The target is UPF0102 protein A3738_15885 from an unclassified Oleiphilus.

Target sequence: MNNKGTKYERLAEKHLLKNGLKLIARNYSCRLGEIDLIMRDHHAIVFVEVRYRKTDTFGSAQESINNPKQAKLVKTALLYMQQHKLFDSTCRFDTVTFDTHECKQPINWIKSAFGAH

Starting nanobody, numbered sequentially along the chain: QVQLVESGGGLVQAGGSLRLSCAASGSISNFLYMGWYRQAPGKQRELVAAILIGGELMYADSVKGRFTLSRDNAKNTVYLQMNSLKPEDTAVYYCNVFQYGKYWGQGTQVTVSS

In silico complex, binder last:
Amino acid sequence: MNNKGTKYERLAEKHLLKNGLKLIARNYSCRLGEIDLIMRDHHAIVFVEVRYRKTDTFGSAQESINNPKQAKLVKTALLYMQQHKLFDSTCRFDTVTFDTHECKQPINWIKSAFGAH
Amino acid sequence: QVQLVESGGGLVQAGGSLRLSCAASGSISNFLYMGWYRQAPGKQRELVAAILIGGELMYADSVKGRFTLSRDNAKNTVYLQMNSLKPEDTAVYYCNVFQYGKYWGQGTQVTVSS
Repeated sequence: MNNKGTKYERLAEKHLLKNGLKLIARNYSCRLGEIDLIMRDHHAIVFVEVRYRKTDTFGSAQESINNPKQAKLVKTALLYMQQHKLFDSTCRFDTVTFDTHECKQPINWIKSAFGAH
Repeated sequence: QVQLVESGGGLVQAGGSLRLSCAASGSISNFLYMGWYRQAPGKQRELVAAILIGGELMYADSVKGRFTLSRDNAKNTVYLQMNSLKPEDTAVYYCNVFQYGKYWGQGTQVTVSS
């Protein structure tokens, strides 16, 4: 278990709880993948990806909106929703990103970060 | 809003084939997934096949090798080719799209007689 990843997942959880979300699950996993946090925001099920950034020594962000990690998260969420009879529920995918190079490690919470807008 | 129109259902004998279509009224380029669910009487709705963001295809184990999902981006349409149909495939088939939320079609009945 990665202590750095667990630290940021707990910080993200605390932030989301403070903003009125309720925790459903931590580190949900199945054969298709894993989800860092599953939260409830009123009527919506929120699948949360927790990220932290370091200096990009190559000077570019190569994150694609269609990258394999996003597909794996979506696939895992579909299985979760089927197993828990949530196929009619509203849901979204959020990210919580920490910038480890700033003094205060600011939190950037983006609602509906996958394919929204 | 996204509106979904399903077609292609019907009555077919076991071993036969059907092709379902789902046309979307909006662009499908930013969908997180698009695909098909089914619900037999008295059973829960279950995933049949989906195309995920990035193009990955996902199939339920019960339909692998018999069903093929494809997409025509120019027509904003997803197709489900169903071959070697069995009576157990009898259900209402629903097109489903996830974008900012979930959108469902009205459903199309597939009935496979023995």

Every structure and every verdict on binding here is predicted, and none is measured.

## Leu32 to methionine

Q: The starting nanobody is the first template, the design each mutant must beat. Its Leu32, in CDR1, rests against target Val74, Phe93 and Phe114. What does L32M do?

A: The mutant is expected to be a weaker binder. It has no reliable modelled pose, so contacts cannot explain why, though branched leucine may fit this hydrophobic patch better than flexible methionine.

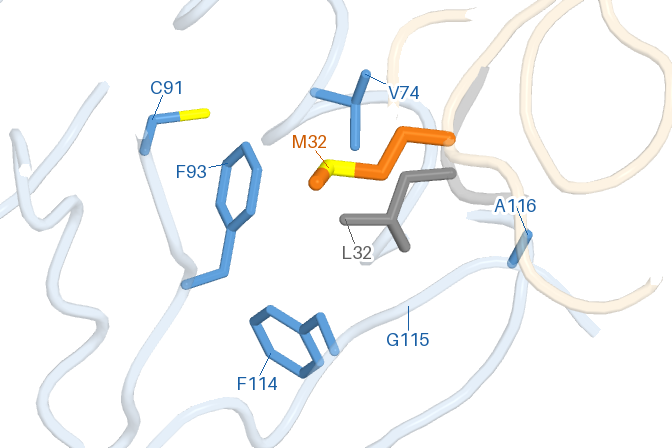
L32M near target Val74, Phe93 and Phe114, with the old side chain gray, the new one orange and target residues blue. Each close-up shows one of several predicted models, with close polar atoms joined by dashes; the description keeps to bonds found in a majority of the models.

## Glu56 to aspartate

Q: In CDR2, binder Glu56 forms a salt bridge with target Lys75. How does E56D compare?

A: Predicted affinity is about level, and the template stays. The shorter aspartate only grazes target Ala71 and Lys75, suggesting that the salt bridge contributes little.

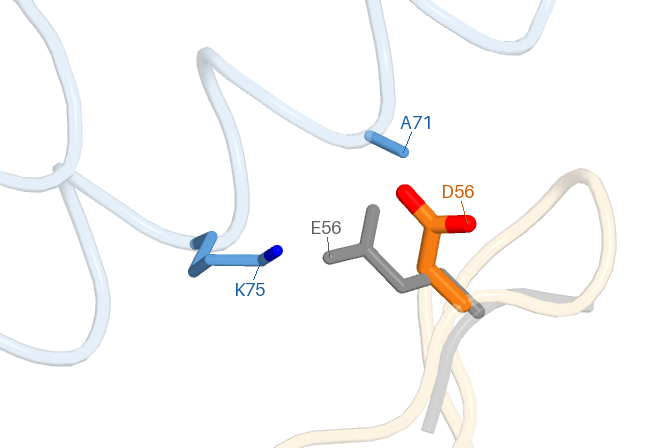
E56D beside target Ala71 and Lys75.

## Positions 33 and 54

Q: Binder Tyr33, in CDR1, lies against target Val74 and Leu78, while Gly54 in CDR2 has no regular partner. What follows from Y33S with G54E?

A: The pair is computed to be unfavorable, and its placement is uncertain. Serine would cover less of the hydrophobic helix face, but either replacement could be responsible.

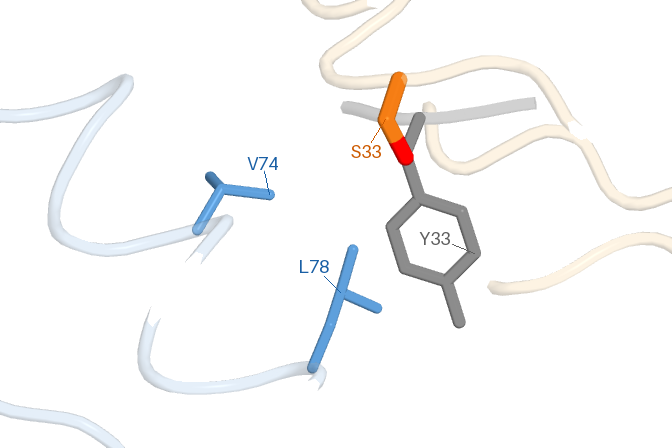
Y33S with target Val74 and Leu78.

## Tyr33 to isoleucine

Q: What if Y33I alone changes the binder residue facing target Val74 and Leu78?

A: Predicted affinity falls. No dependable pose emerges, but the result hints that hydrophobicity alone cannot substitute for the broad ring.

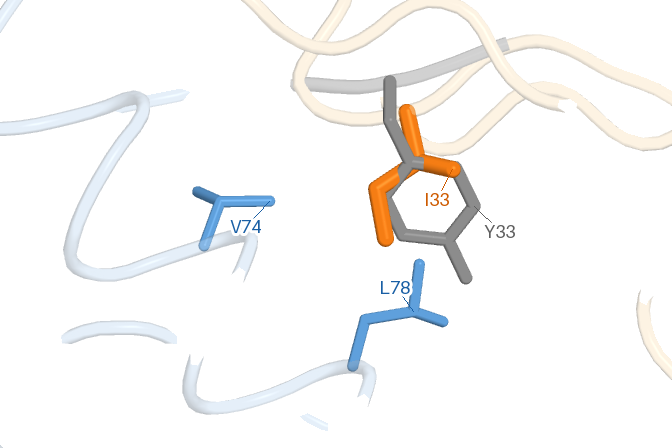
Y33I with target Val74 and Leu78.

## Positions 33 and 98

Q: Binder Tyr33 covers target Val74 and Leu78, and Phe98 in CDR3 meets target Cys91 and Phe93. How do Y33N and F98G fare together?

A: They bring a large predicted loss, and the model cannot place the mutant with confidence. Removing both rings probably strips away too much packing, though their shares cannot be separated.

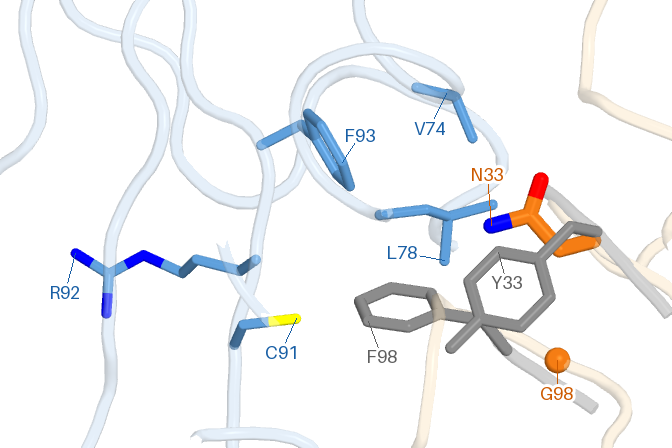
Y33N and F98G, laid onto the template's pose, near target Val74, Leu78, Cys91 and Phe93.

## Positions 52 and 99

Q: Binder Leu52, in CDR2, touches target Lys75, and Gln99 in CDR3 makes no lasting contact. What do L52V and Q99L do?

A: This mutant is expected to be a stronger binder and becomes the template. Val52 nestles against target Ala71, Val74 and Lys75, while Leu99 brushes target Phe114. Compact valine may seat better on the helix, but neither replacement is tested alone.

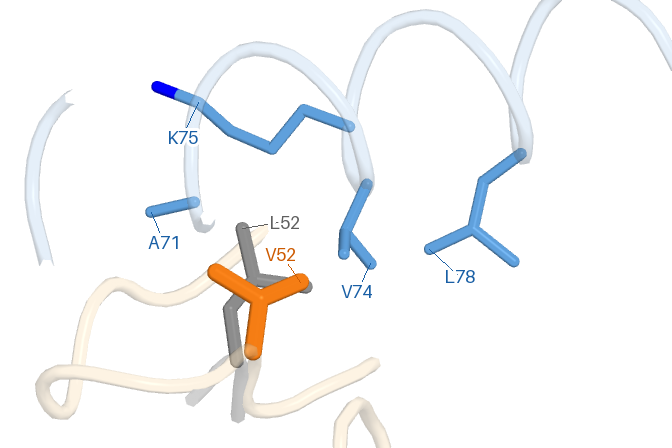
L52V among target Ala71, Val74, Lys75 and Leu78.

## Positions 32 and 33

Q: Binder Leu32 now meets target Phe93, Phe114 and Gly115, with Tyr33 still on target Val74 and Leu78. What comes of L32F with Y33I?

A: Predicted affinity falls sharply. Both new residues keep those partners, and Phe32 adds target Val74, but binder Lys102 loses a hydrogen bond to the backbone of target Leu86. The contacts hardly explain so large a drop, although Y33I is also unfavorable alone.

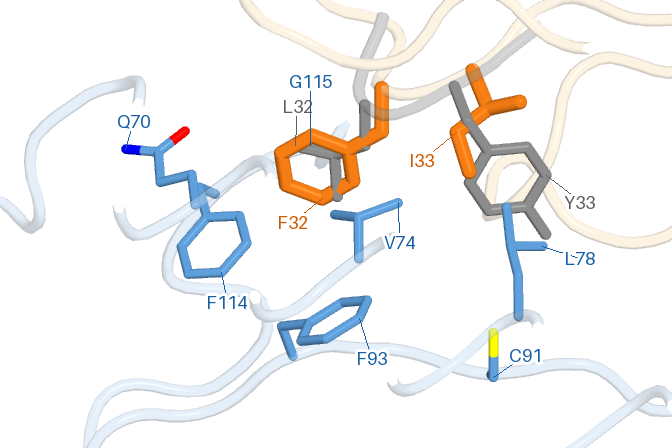
L32F and Y33I near target Val74, Leu78, Phe93 and Phe114.

## Ile53 to leucine

Q: Binder Ile53, in CDR2, sits against target Gln70 and Ala71. What is the effect of I53L?

A: The mutant is less likely to bind, by the model. Leu53 adds target Val74, but neighboring binder Val52 loses target Ala71. The different branching may disturb how the loop sits on the helix.

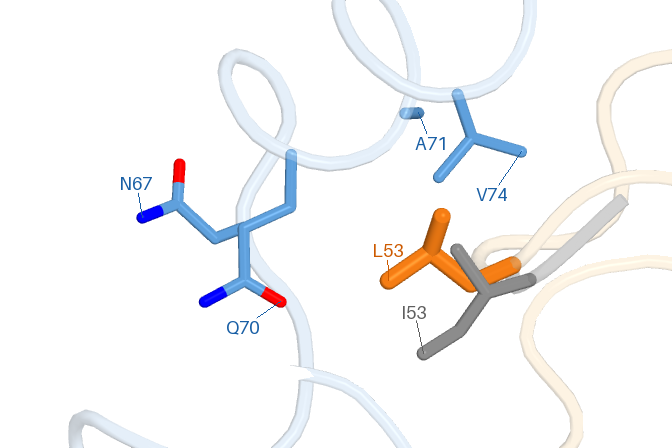
I53L beside target Gln70, Ala71 and Val74.

## Tyr100 to arginine

Q: In CDR3, binder Tyr100 touches target Ala116 and His117 and hydrogen-bonds to the Ala116 backbone. How does Y100R fare?

A: It gives a predicted gain and is carried forward. Arg100 still touches both residues but hydrogen-bonds to the backbone of target Ser112 instead, while binder Leu32 loses target Gly115. A long, flexible hydrogen-bond donor may suit the exposed backbone near the target's C-terminus.

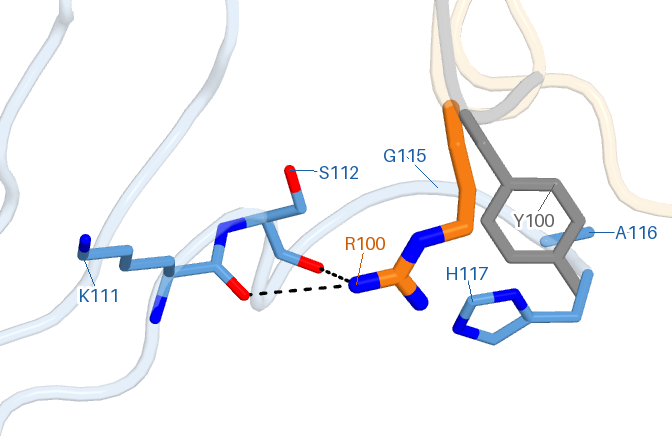
Y100R with target Ser112, Ala116 and His117.

## Positions 32 and 99

Q: Binder Leu32 contacts target Val74, Phe93 and Phe114, and Leu99 shares a backbone hydrogen bond with target Ala116. What happens with L32G and L99M?

A: The pair is computed to be strongly unfavorable. Gly32 has no steady partner, Met99 lies against target Cys91, Arg92, Phe93 and Gly115, and binder Asp61 gains a salt bridge to target Arg31. The nanobody seems to shift, plausibly because it loses the Leu32 anchor, though neither change is isolated.

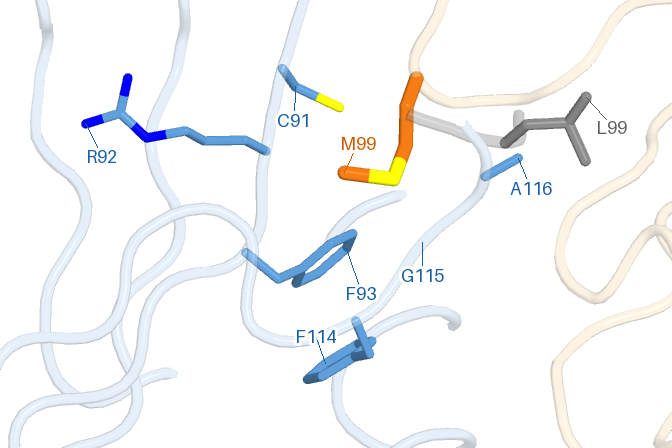
L99M near target Cys91, Arg92, Phe93 and Gly115, with the old binder laid onto the new pose.

## Positions 99 and 100

Q: Binder Leu99 bonds to the backbone of target Ala116, and Arg100 contacts target Ser112, Ala116 and His117. What do L99R and R100Y do?

A: A weaker binder is expected. Arg99 finds no consistent partner, and Tyr100 only skims target Gly115, Ala116 and His117. Undoing Y100R probably accounts for some of the loss, and an arginine one position earlier does not compensate.

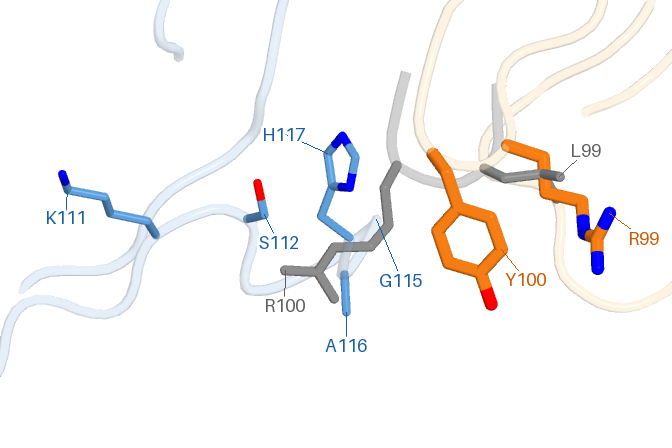
L99R and R100Y near target Ser112, Gly115, Ala116 and His117.

## Phe98 to glutamine

Q: Binder Phe98 leans on target Cys91 and Phe93. What does F98Q change?

A: Predicted affinity rises, making this the new template. Gln98 hydrogen-bonds to target Thr90 and the Cys91 backbone. Binder Tyr33 gains target Met81, and binder Arg45 a backbone hydrogen bond with target Gln82, though some contacts elsewhere lapse. The amide apparently satisfies polar groups at the start of this strand, which a phenyl ring cannot do.

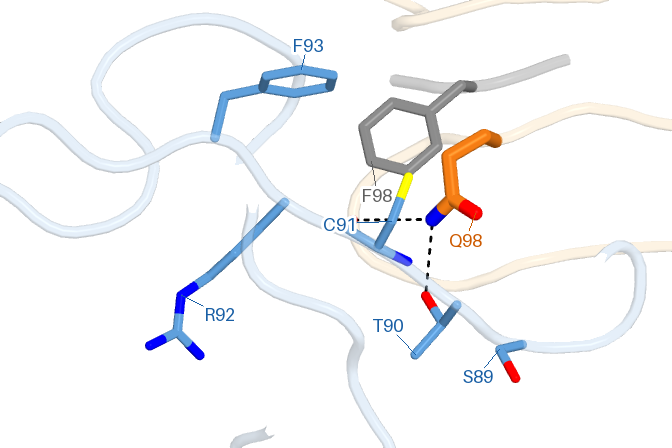
F98Q beside target Thr90, Cys91 and Phe93.

## Positions 33 and 34

Q: Binder Tyr33 now spans target Val74, Leu78 and Met81, while Met34 has no stable target contact. How do Y33F and M34L compare?

A: They are computed to be roughly neutral and are not kept. Phe33 retains those partners and adds target Cys91, and Leu34 stays out of the interface. The ring seems to matter more than its hydroxyl.

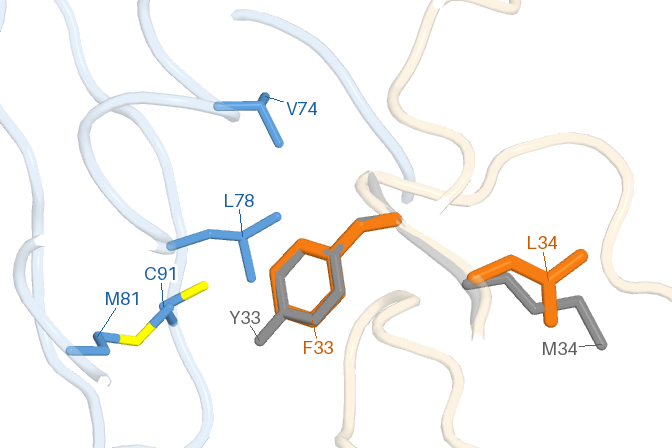
Y33F and M34L with target Val74, Leu78, Met81 and Cys91.

## Tyr33 to valine

Q: With binder Tyr33 covering target Val74, Leu78 and Met81, what does Y33V do?

A: The result is a predicted loss. Val33 reaches only target Leu78, and binder Gln98 loses its hydrogen bond to target Thr90. Valine is probably too small to span the helix face and support the nearby contacts.

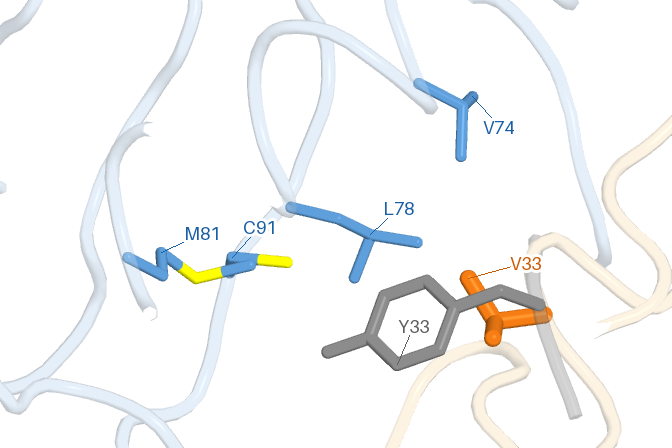
Y33V with target Val74, Leu78 and Met81.

## Positions 32 and 101

Q: Binder Leu32 lies against target Phe93, Phe114 and Gly115, and Gly101 in CDR3 just reaches target Thr90. What about L32E with G101S?

A: By the model, this mutant is less likely to bind. Glu32 keeps only target Phe93, Ser101 has no lasting partner, and binder Asn30 loses its hold on target Ala116. A carboxylate probably suits the aromatic patch poorly, though G101S may contribute.

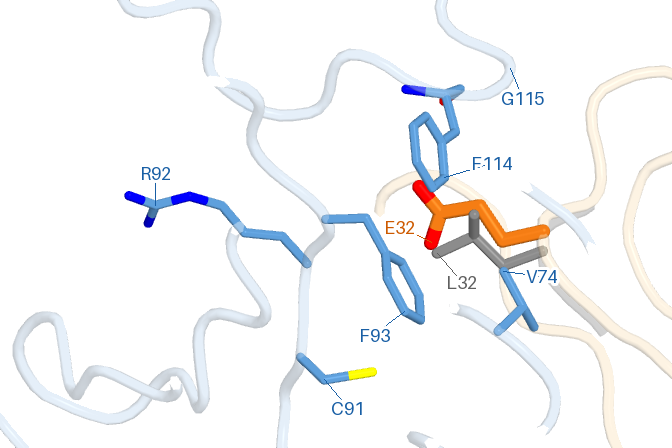
L32E near target Phe93, Phe114 and Gly115.

## Positions 53 and 98

Q: Binder Ile53 touches target Gln70 and Val74, and Gln98 hydrogen-bonds to target Thr90 and Cys91. What follows from I53W and Q98R?

A: The mutant is expected to be a much weaker binder. Trp53 trades target Val74 for Gly115, and Arg98 keeps the bond to target Cys91 but loses Thr90. Either larger side chain could be spoiling the fit.

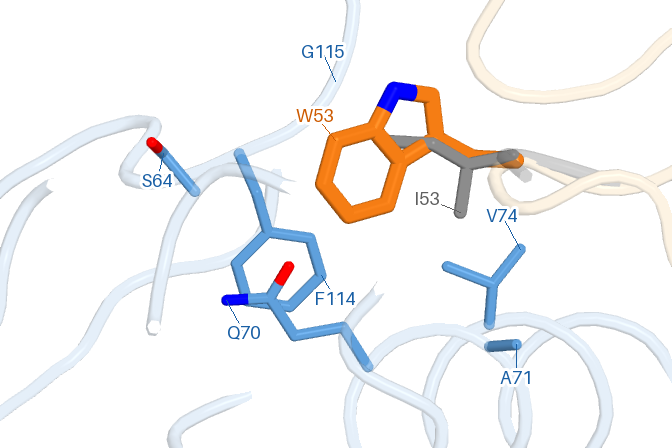
I53W near target Gln70, Val74 and Gly115.

## Val52 to glutamate

Q: Binder Val52 sits among target Ala71, Val74 and Lys75. How does V52E fare?

A: Predicted affinity falls steeply. Glu52 touches target Ala71 and Val74 but forms no salt bridge with Lys75, and binder Ile53 loses target Gln70 and Val74. An unpaired charge against nonpolar surface likely unsettles CDR2.

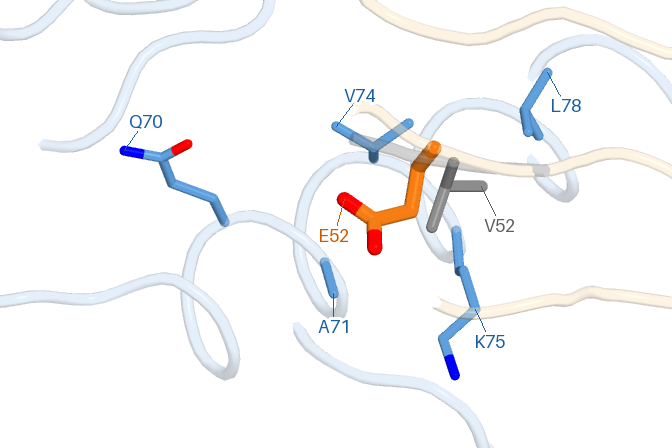
V52E among target Ala71, Val74 and Lys75.

## Positions 53 and 57

Q: In CDR2, binder Ile53 contacts target Gln70 and Val74, while Leu57 lightly touches target Lys75. What do I53D and L57N do?

A: Together they give a large predicted loss. Asp53 only grazes target Ala71, Asn57 makes no steady contact, and binder Glu56 loses its packing against target Ala71 and Lys75. Making the loop more polar probably loosens its grip, but the two effects cannot be told apart.

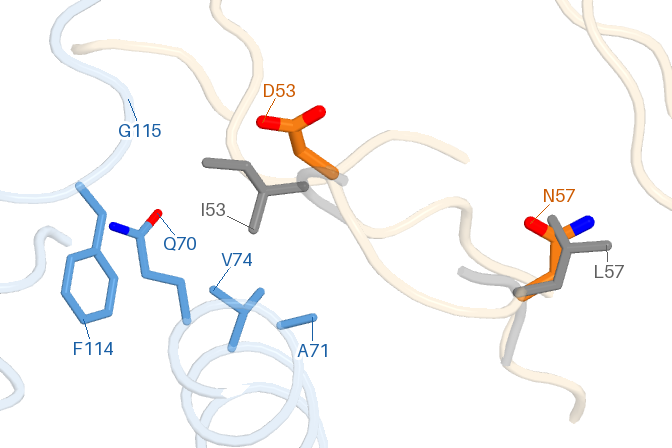
I53D and L57N with target Gln70, Ala71 and Val74.

## The resulting design and what the target favors

The best design carries L52V, F98Q, Q99L and Y100R. It has a confidently modelled interface and is expected to be a much stronger binder than the start.

Final sequence: QVQLVESGGGLVQAGGSLRLSCAASGSISNFLYMGWYRQAPGKQRELVAAIVIGGELMYADSVKGRFTLSRDNAKNTVYLQMNSLKPEDTAVYYCNVQLRGKYWGQGTQVTVSS

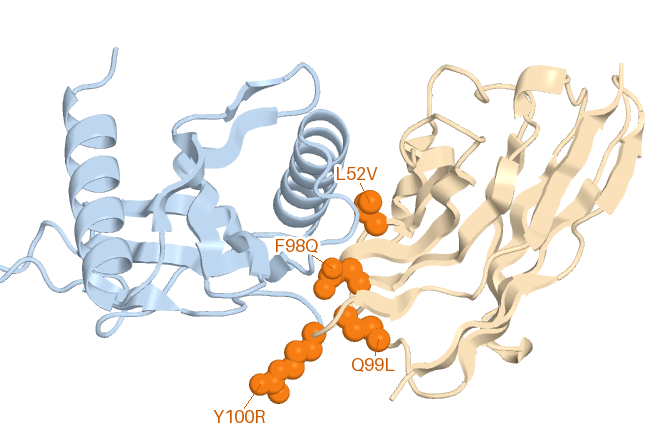
The whole final complex, with the target pale blue, the binder pale orange and the changed side chains as orange spheres.

The predictions favor a close hydrophobic fit from CDR1 and CDR2. The binder does best with Leu32 against target Phe93 and Phe114, and with an aromatic ring at position 33 across target Val74, Leu78 and Met81. Compact, branched Val52 and Ile53 suit the helix from target Gln70 to Lys75, while binder position 56 accepts either acid.

In CDR3, the predictions favor hydrogen bonding: Gln98 for target Thr90 and Cys91, and Arg100 near the target's C-terminus. In the final model, Arg100 touches target His117 and makes a backbone hydrogen bond with target Thr90, so its exact partners are uncertain. Binder Leu99 rests on target Ala116, though its own contribution is unresolved. Binder framework residues Tyr37, Arg45 and Trp104 gather around target Phe87, but no mutant tests them.

The model argues against a smaller, nonaromatic residue at binder position 33, an acid at 52, and even the conservative replacements L32M and I53L. On the weaker evidence of paired replacements, it also disfavors glycine, glutamate or phenylalanine at 32, tryptophan or aspartate at 53, and glycine or arginine at 98.